Side chains at the interface of a minibinder for a DUF86 domain-containing protein

The target is a DUF86 domain-containing protein from Gammaproteobacteria.

Target sequence: MEYIKQKEMPDIEAEKAYEQGFYIEAIQILHGFMENQAQSLLTLVGCVHFDSKQDEVYDLSDTLGFNAVLKVLFILNQISKEQFDKFNKLNSLRNKIVHQLYKEPYDKIYEGVPKHEYDHVFHGMLEELYVLTRKCEEVVG

Starting minibinder sequence: MIRFKEPLKLSRKNLRKLFKAAREAGVGPDYIKDTLKAFMLVSGAADEEDREEASEIVKEEFDRLGLDGEAFAKALLKVIKEIEKEQ

Here is the predicted structure of the unmutated complex.
């Protein structure tokens, strides 16, 4: 059986998709990767700063969804209010896409969400992804 | 079937060694979650036979991610042995 390999790094693939007008693909790539990095940050924070809770934090990070991980990171002061709000908008847009995509609206809006909502969420989001990844490295030192 | 013991601790010191070894094998911070899982799987293998099987699983999983799974599995084994020697 042949596996589908990644073509490029997720940040590069998301930007390429967006430039080509594949807005749903771009948002889904960013959401999945941001969730992964947020889960990673929570795991690292737990392991480095809360040593005696290592097993619990590791198990928790595997089961928490993006919204829940973001809330915990915000409560633990690992992300700012501004980051929390931006990431929640990304999560909300992705959830809207999942629930509204492939409905056949009379007005012919294929994707069900106007372009400006994609633009609003996508703007600056790659920079926030890099900030989050750098935070993961900073926690370890 | 892999038999398990308690894996190596995810302390700051061990994590630094792990991520350095991973980066040298071409595995960057985009794959932190996968790297941690691999470390726990291999370091948690009960004996050398189980560790060899765990190492093969890691190689295959990282190959599927588009990475050099053999290079990473080799680096992972080396860093685990270094950490065990210090303890």
């Amino acid at each position: 059986m042949e596996y589908i390999k990644q073509k490029e790094m997720p940040d590069i693939e998301a930007e390429k998709a967006y430039e080509q007008g594949f807005y749903i693909e771009a948002i889904q790539i960013l959401h999945g990767f941001m969730e992964n990095q947020a889960q990673s940050l929570l795991t690292l924070v737990g392991c480095v700063h809360f040593d005696s809770k290592q097993d619990e934090v590791y198990d928790l990070s595997d089961t928490l969804g993006f919204n829940a991980v973001l809330k915990v990171l915000f409560i633990l002061n690992q992300i700012s209010k501004e980051q929390f709000d931006k990431f929640n908008k990304l999560n909300s847009l992705r959830n809207k896409i999942v629930h509204q995509l492939y409905k056949e609206p009379y007005d012919k809006i294929y994707e069900g969400v106007p372009k400006h909502e994609y633009d609003h969420v996508f703007h600056g989001m790659l920079e926030e992804l890099y900030v989050l990844t750098r935070k993961c490295e900073e926690v370890v030192g | 079937m892999i038999r398990f013991k308690e894996p190596l601790k995810l302390s700051r010191k061990n994590l630094r060694k792990l991520f350095k070894a991973a980066r040298e094998a071409g595995v960057g911070p985009d794959y932190i979650k996968d790297t941690l899982k691999a470390f726990m799987l291999v370091s948690g293998a009960a004996d050398e036979e189980d560790r060899e099987e765990a190492s093969e699983i890691v190689k295959e999983e990282f190959d599927r991610l588009g990475l050099d799974g053999e290079a990473f599995a080799k680096a992972l084994l080396k860093v685990i042995k270094e950490i065990e020697k210090e303890q």

All structures and binding effects here are computed estimates, which only experiments could confirm.

The first step is E60K, a charge reversal in the binder's third helix, where E60 makes no steady contact with the target. In silico, the variant performs about as well as the starting design, which remains the baseline. K60 finds no steady partner either, so the charge here probably matters little to the interface.

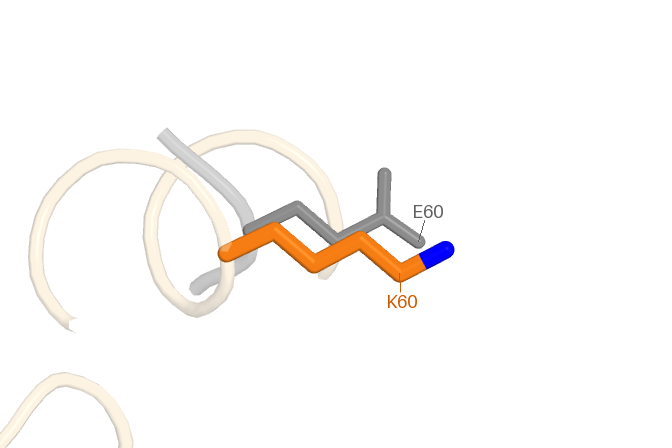
E60K, with the old side chain in gray and the new one in orange; target residues, blue in these close-ups, are too distant to be drawn here. Dashes in these pictures mark polar contacts in a single prediction; the discussion ignores those that don't recur across predictions.

Next comes L15Y, in the binder's first helix. L15 rests against the target's L44 and V140. The variant underperforms the baseline in silico by a wide margin and is dropped. The model cannot place it on the target with confidence, so there are no new contacts to read. Plausibly, a bulky ring with a polar tip does not fit this hydrophobic spot.

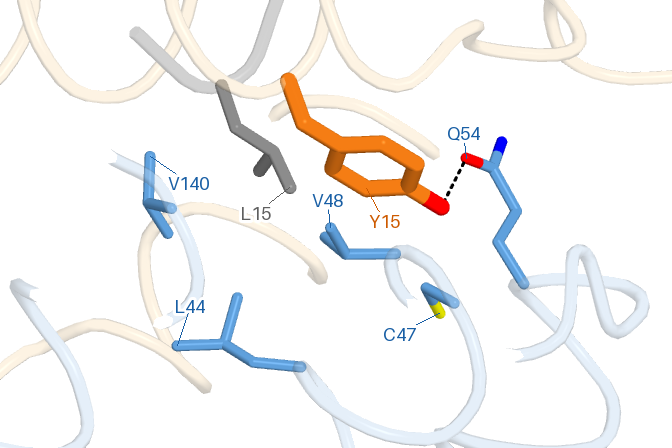
L15Y beside target residues L44, C47, V48, Q54 and V140.

L36I swaps one isomer for another in the second helix, where the leucine lies against the target's T43. This mutation outperforms the baseline in silico and is carried forward. I36 touches the target's Y58 instead of T43, and the binder's K37 now meets Y58 too. Isoleucine branches closer to the backbone, and that shape may settle the helix better against the aromatic ring.

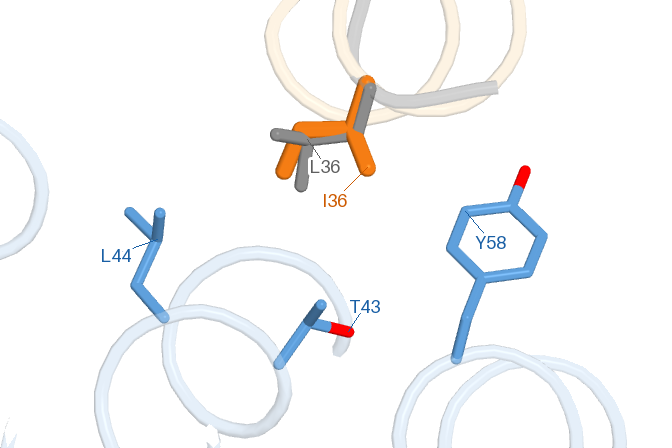
L36I with target residues T43, L44 and Y58.

The same swap is tried at L10I, in the loop before the first helix. L10 contacts the target's C47 and Q54, and its backbone hydrogen-bonds to Q54. In silico the result falls far below the baseline, and leucine stays. I10 keeps all those contacts, but elsewhere the binder's R16 loses its packing against target V140, and I36 loses target Y58. The local contacts do not explain so large a drop, though the altered shape may shift how the whole binder sits.

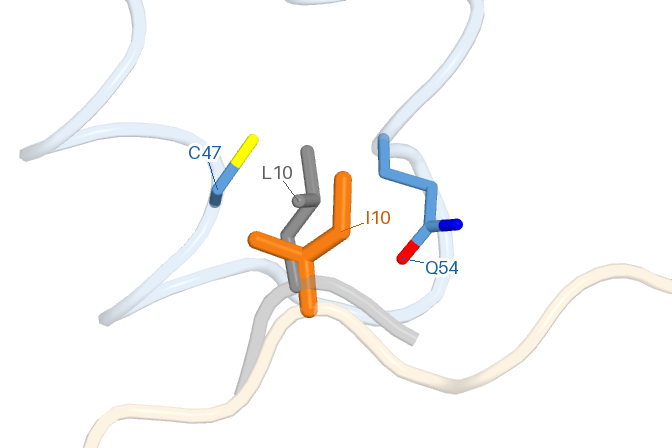
L10I next to the target's C47 and Q54.

R16T shortens a side chain in the first helix. R16 hydrogen-bonds to the backbone of the target's V140 and also packs against that residue. The variant underperforms heavily in silico and is set aside. T16 retains the hydrogen bond but not the packing, which suggests that arginine's long aliphatic stem contributes along with its polar tip.

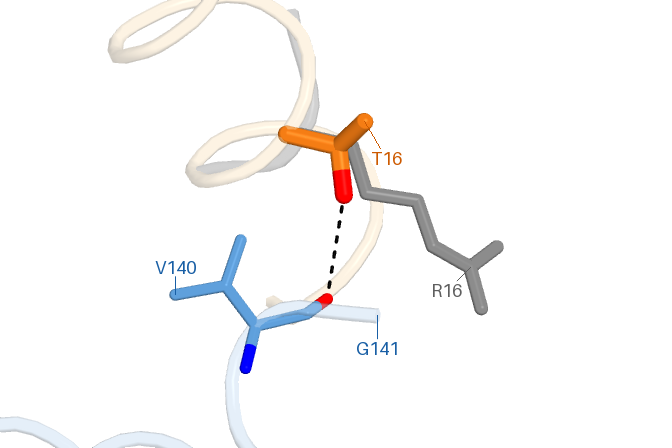
R16T with target residues V140 and G141.

Y31D falls in the loop leading into the second helix, where Y31 touches the target's M9. Here the variant underperforms in silico, so tyrosine is kept. D31 gives up M9 for a salt bridge with target K7, while the binder's M40 gains contact with target D55. An exposed salt bridge competes with water and may be worth less than a ring against methionine.

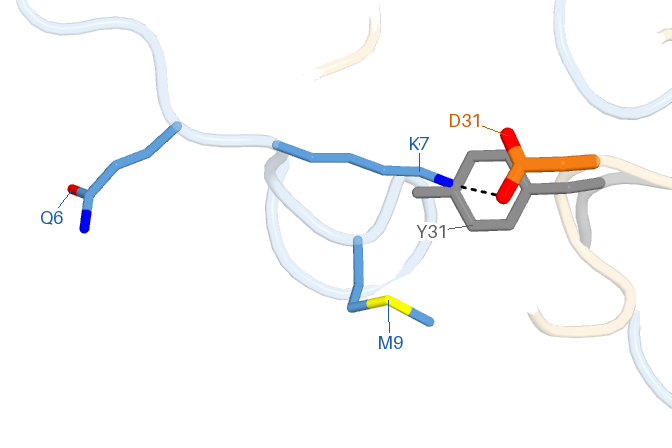
Y31D near the target's Q6, K7 and M9.

With R23N we return to the first helix, at an arginine that has no lasting target contact. The variant and the baseline come out roughly level in silico, and the baseline stands. N23 also makes no steady contact, consistent with a position outside the working interface.

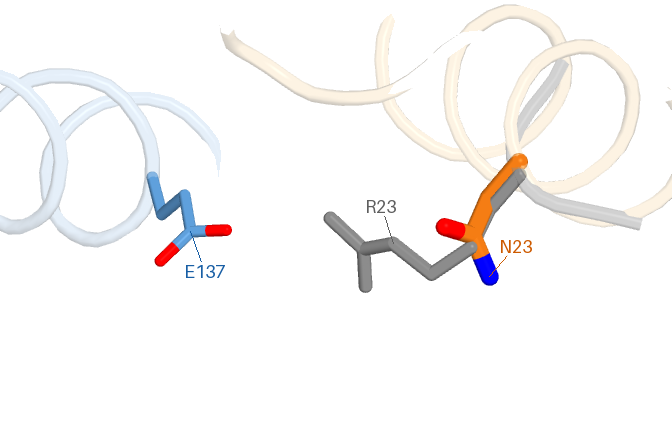
R23N and the target's E137.

R12D reverses a charge in the same helix. R12 lies against the target's V48 and V140 and hydrogen-bonds to the backbones of V139 and V140. In silico, the mutation underperforms severely and is discarded. No reliable bound arrangement emerges for it. Aspartate is short and cannot donate hydrogen bonds to backbone carbonyls, so it probably loses both of arginine's roles.

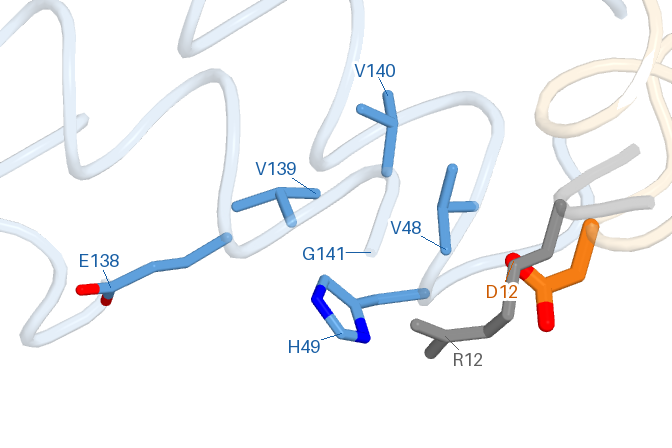
R12D with target residues V48, H49 and E138 through G141.

F19Y adds a single hydroxyl to a first-helix ring that sits against the target's L44 and V140. The variant underperforms the baseline in silico and is not kept. Y19 hydrogen-bonds to and packs against target E137 and still touches V140, but it leaves L44, and the binder's L15 loses V140. The new polar bond seems to come at the expense of the hydrophobic cluster.

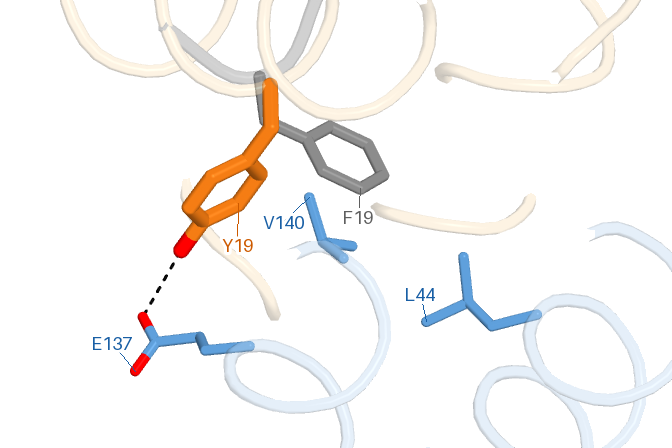
F19Y among the target's L44, E137 and V140.

I36R revisits the second helix, replacing the isoleucine that contacts the target's Y58. This step underperforms drastically in silico, leaving I36 in place. The model offers no trustworthy placement of the variant. Since both leucine and isoleucine are accommodated, the likely problem is a long, charged side chain in a space suited to a compact, nonpolar one.

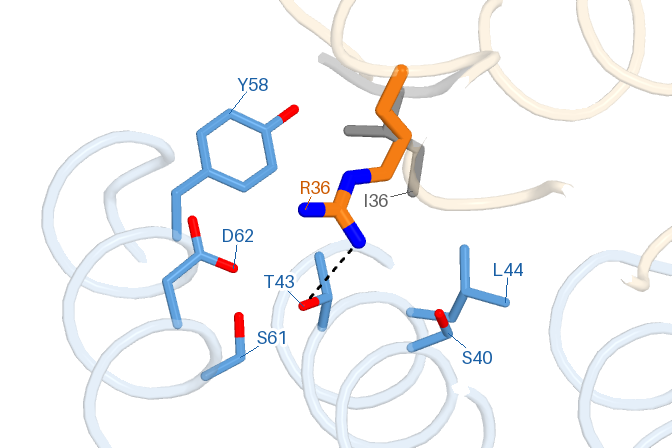
I36R with target residues S40, T43, L44, Y58, S61 and D62.

K33N is one turn earlier in that helix. K33 forms a salt bridge with the target's D62, hydrogen-bonds to its Q39 and touches its S40. Asparagine underperforms lysine by a large margin in silico, and the baseline is unchanged. N33 makes only a hydrogen bond to target N36. It appears to lack both the reach and the charge needed to engage D62.

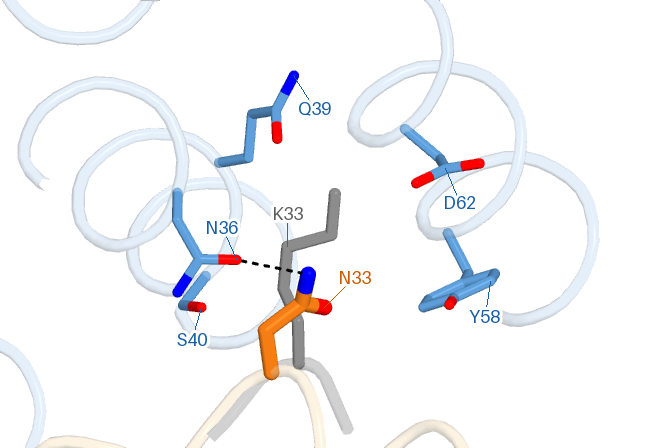
K33N with the target's N36, Q39, S40, Y58 and D62.

D30F changes the loop between the first two helices, where D30 touches the target's M9 and F33. The variant greatly outperforms the baseline in silico and replaces it, now carrying L36I + D30F. F30 packs against target M9, P10, D11, Q37 and L129, and its backbone hydrogen-bonds to target N36. The ring probably fills a partly hydrophobic recess that aspartate left underused, and removing a negative charge near target D11 may also help.

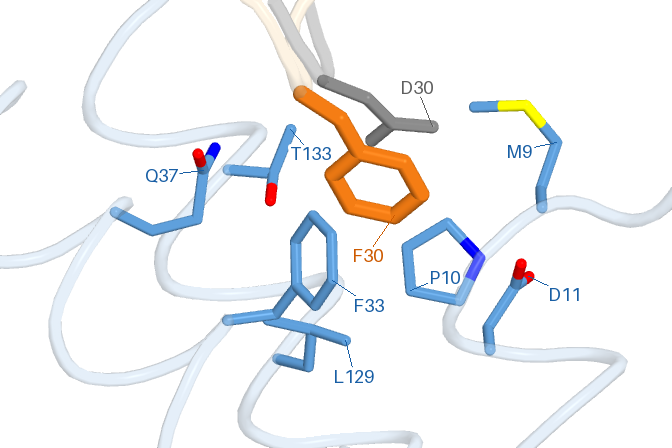
D30F with target residues M9, P10, D11, F33, Q37, L129 and T133.

K33S is made on this new baseline, in which K33 keeps its bonds to the target's Q39 and D62 and packs against Q39, S40, Y58 and D62. It underperforms in silico, so lysine is retained. S33 only grazes target N36, S40 and Y58. The binder also loses the F30 backbone bond to target N36, the I32 contact with target L44 and the K37 contact with target Y58. As with asparagine, a short neutral side chain seems unable to stand in for lysine.

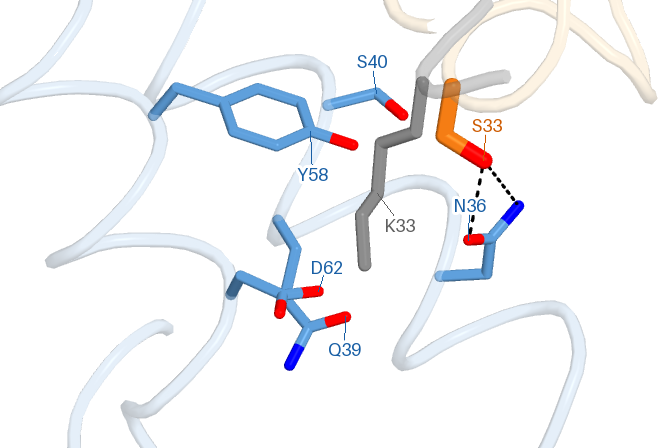
K33S beside target residues N36, Q39, S40, Y58 and D62.

K37V replaces a second-helix lysine that leans on the target's Y58. In silico the variant underperforms the baseline and is dropped. V37 still touches Y58, but the binder's I32 loses target L44, and K33 trades packing against target Q39 and S40 for N36. Valine is less comfortable in helices than lysine, and it may nudge these neighbors out of position.

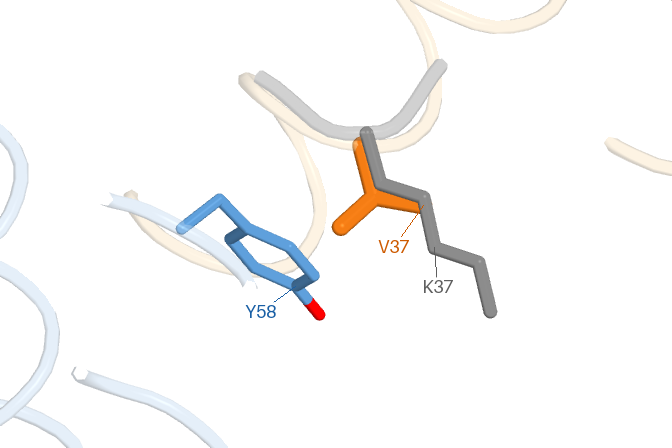
K37V and the target's Y58.

L10D puts a charge on the loop residue that contacts the target's C47 and Q54 and bonds to Q54 through its backbone. The mutation underperforms by a long way in silico and is not adopted. D10 still touches both residues, but the backbone bond is gone. Elsewhere contacts are reshuffled: the binder's R16 gains a bond to the backbone of target G141 but stops packing against V140, for example, and L15 loses target L44. Taken with L10I, this suggests that leucine's particular shape helps position the binder.

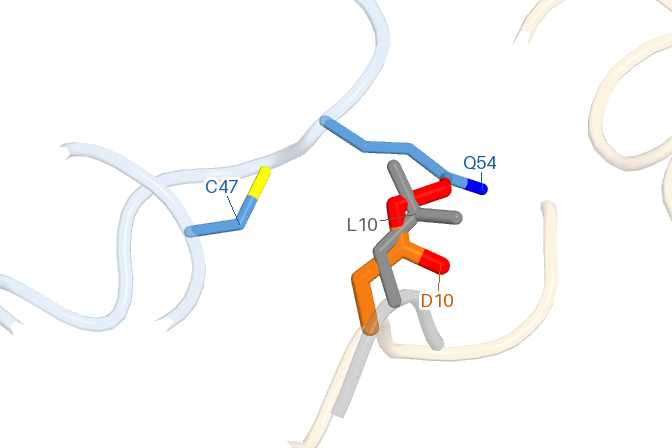
L10D with target residues C47 and Q54.

M40P introduces proline into the second helix, where M40 lies against the target's Y58. The variant underperforms in silico, and methionine stays. P40 leaves Y58 and just brushes target Q54. The binder's K33 and I36 gain contacts, but R12 loses its packing against target V140, F30 its bond to target N36, and I32 its contact with target L44. Proline is short and lacks a backbone NH, so it likely both removes packing and distorts the helix.

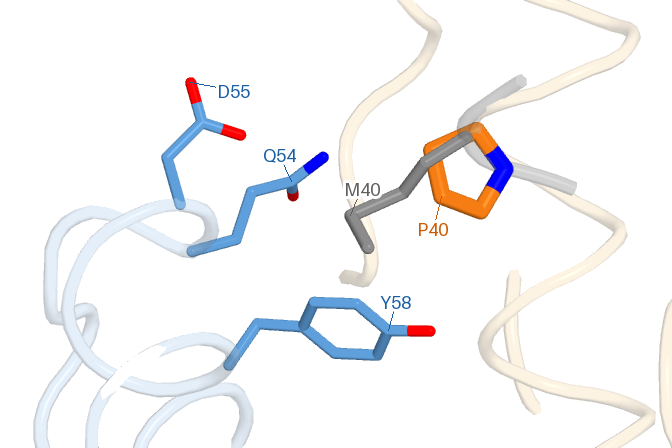
M40P near the target's Q54, D55 and Y58.

The best design overall is L36I + D30F, which far outperforms the starting design in silico and has a confidently predicted interface.

Final sequence: MIRFKEPLKLSRKNLRKLFKAAREAGVGPFYIKDTIKAFMLVSGAADEEDREEASEIVKEEFDRLGLDGEAFAKALLKVIKEIEKEQ

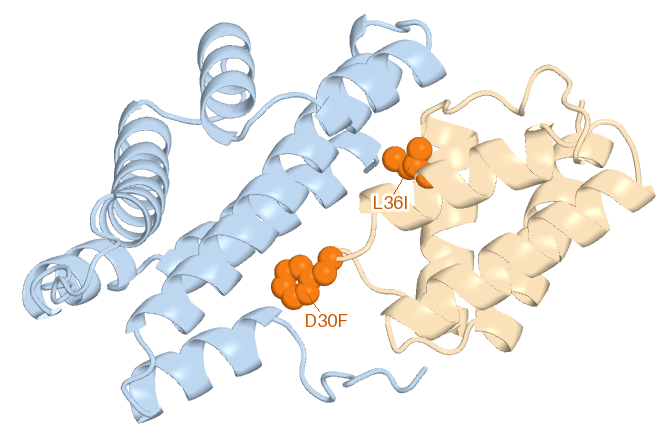
The final complex, with the target in pale blue, the binder in pale orange and the side chains that differ from the start as orange spheres.

For this target, the predictions favor well-fitted hydrophobic side chains supported by a few long, basic ones. On the nonpolar side, they favor binder L10 against target C47 and Q54, L15 and F19 against target L44 and V140, and I36 and M40 against target Y58. In the binder's loop, they favor aromatic rings: F30 between target M9 and L129, and Y31 against M9. Among the basic residues, binder R12 and R16 combine packing with hydrogen bonds to the target backbone at V139 and V140, K33 reaches target Q39 and D62, and K37 lies along Y58.

The predictions disfavor shortening those basic residues, placing charges or tyrosine hydroxyls at the aliphatic and phenylalanine contacts where they were tried, and putting proline in the second helix. Binder positions 23 and 60 tolerate the changes tested. At the interface, even a conservative swap needs checking, since leucine to isoleucine is predicted to help at binder position 36 and to hurt badly at position 10.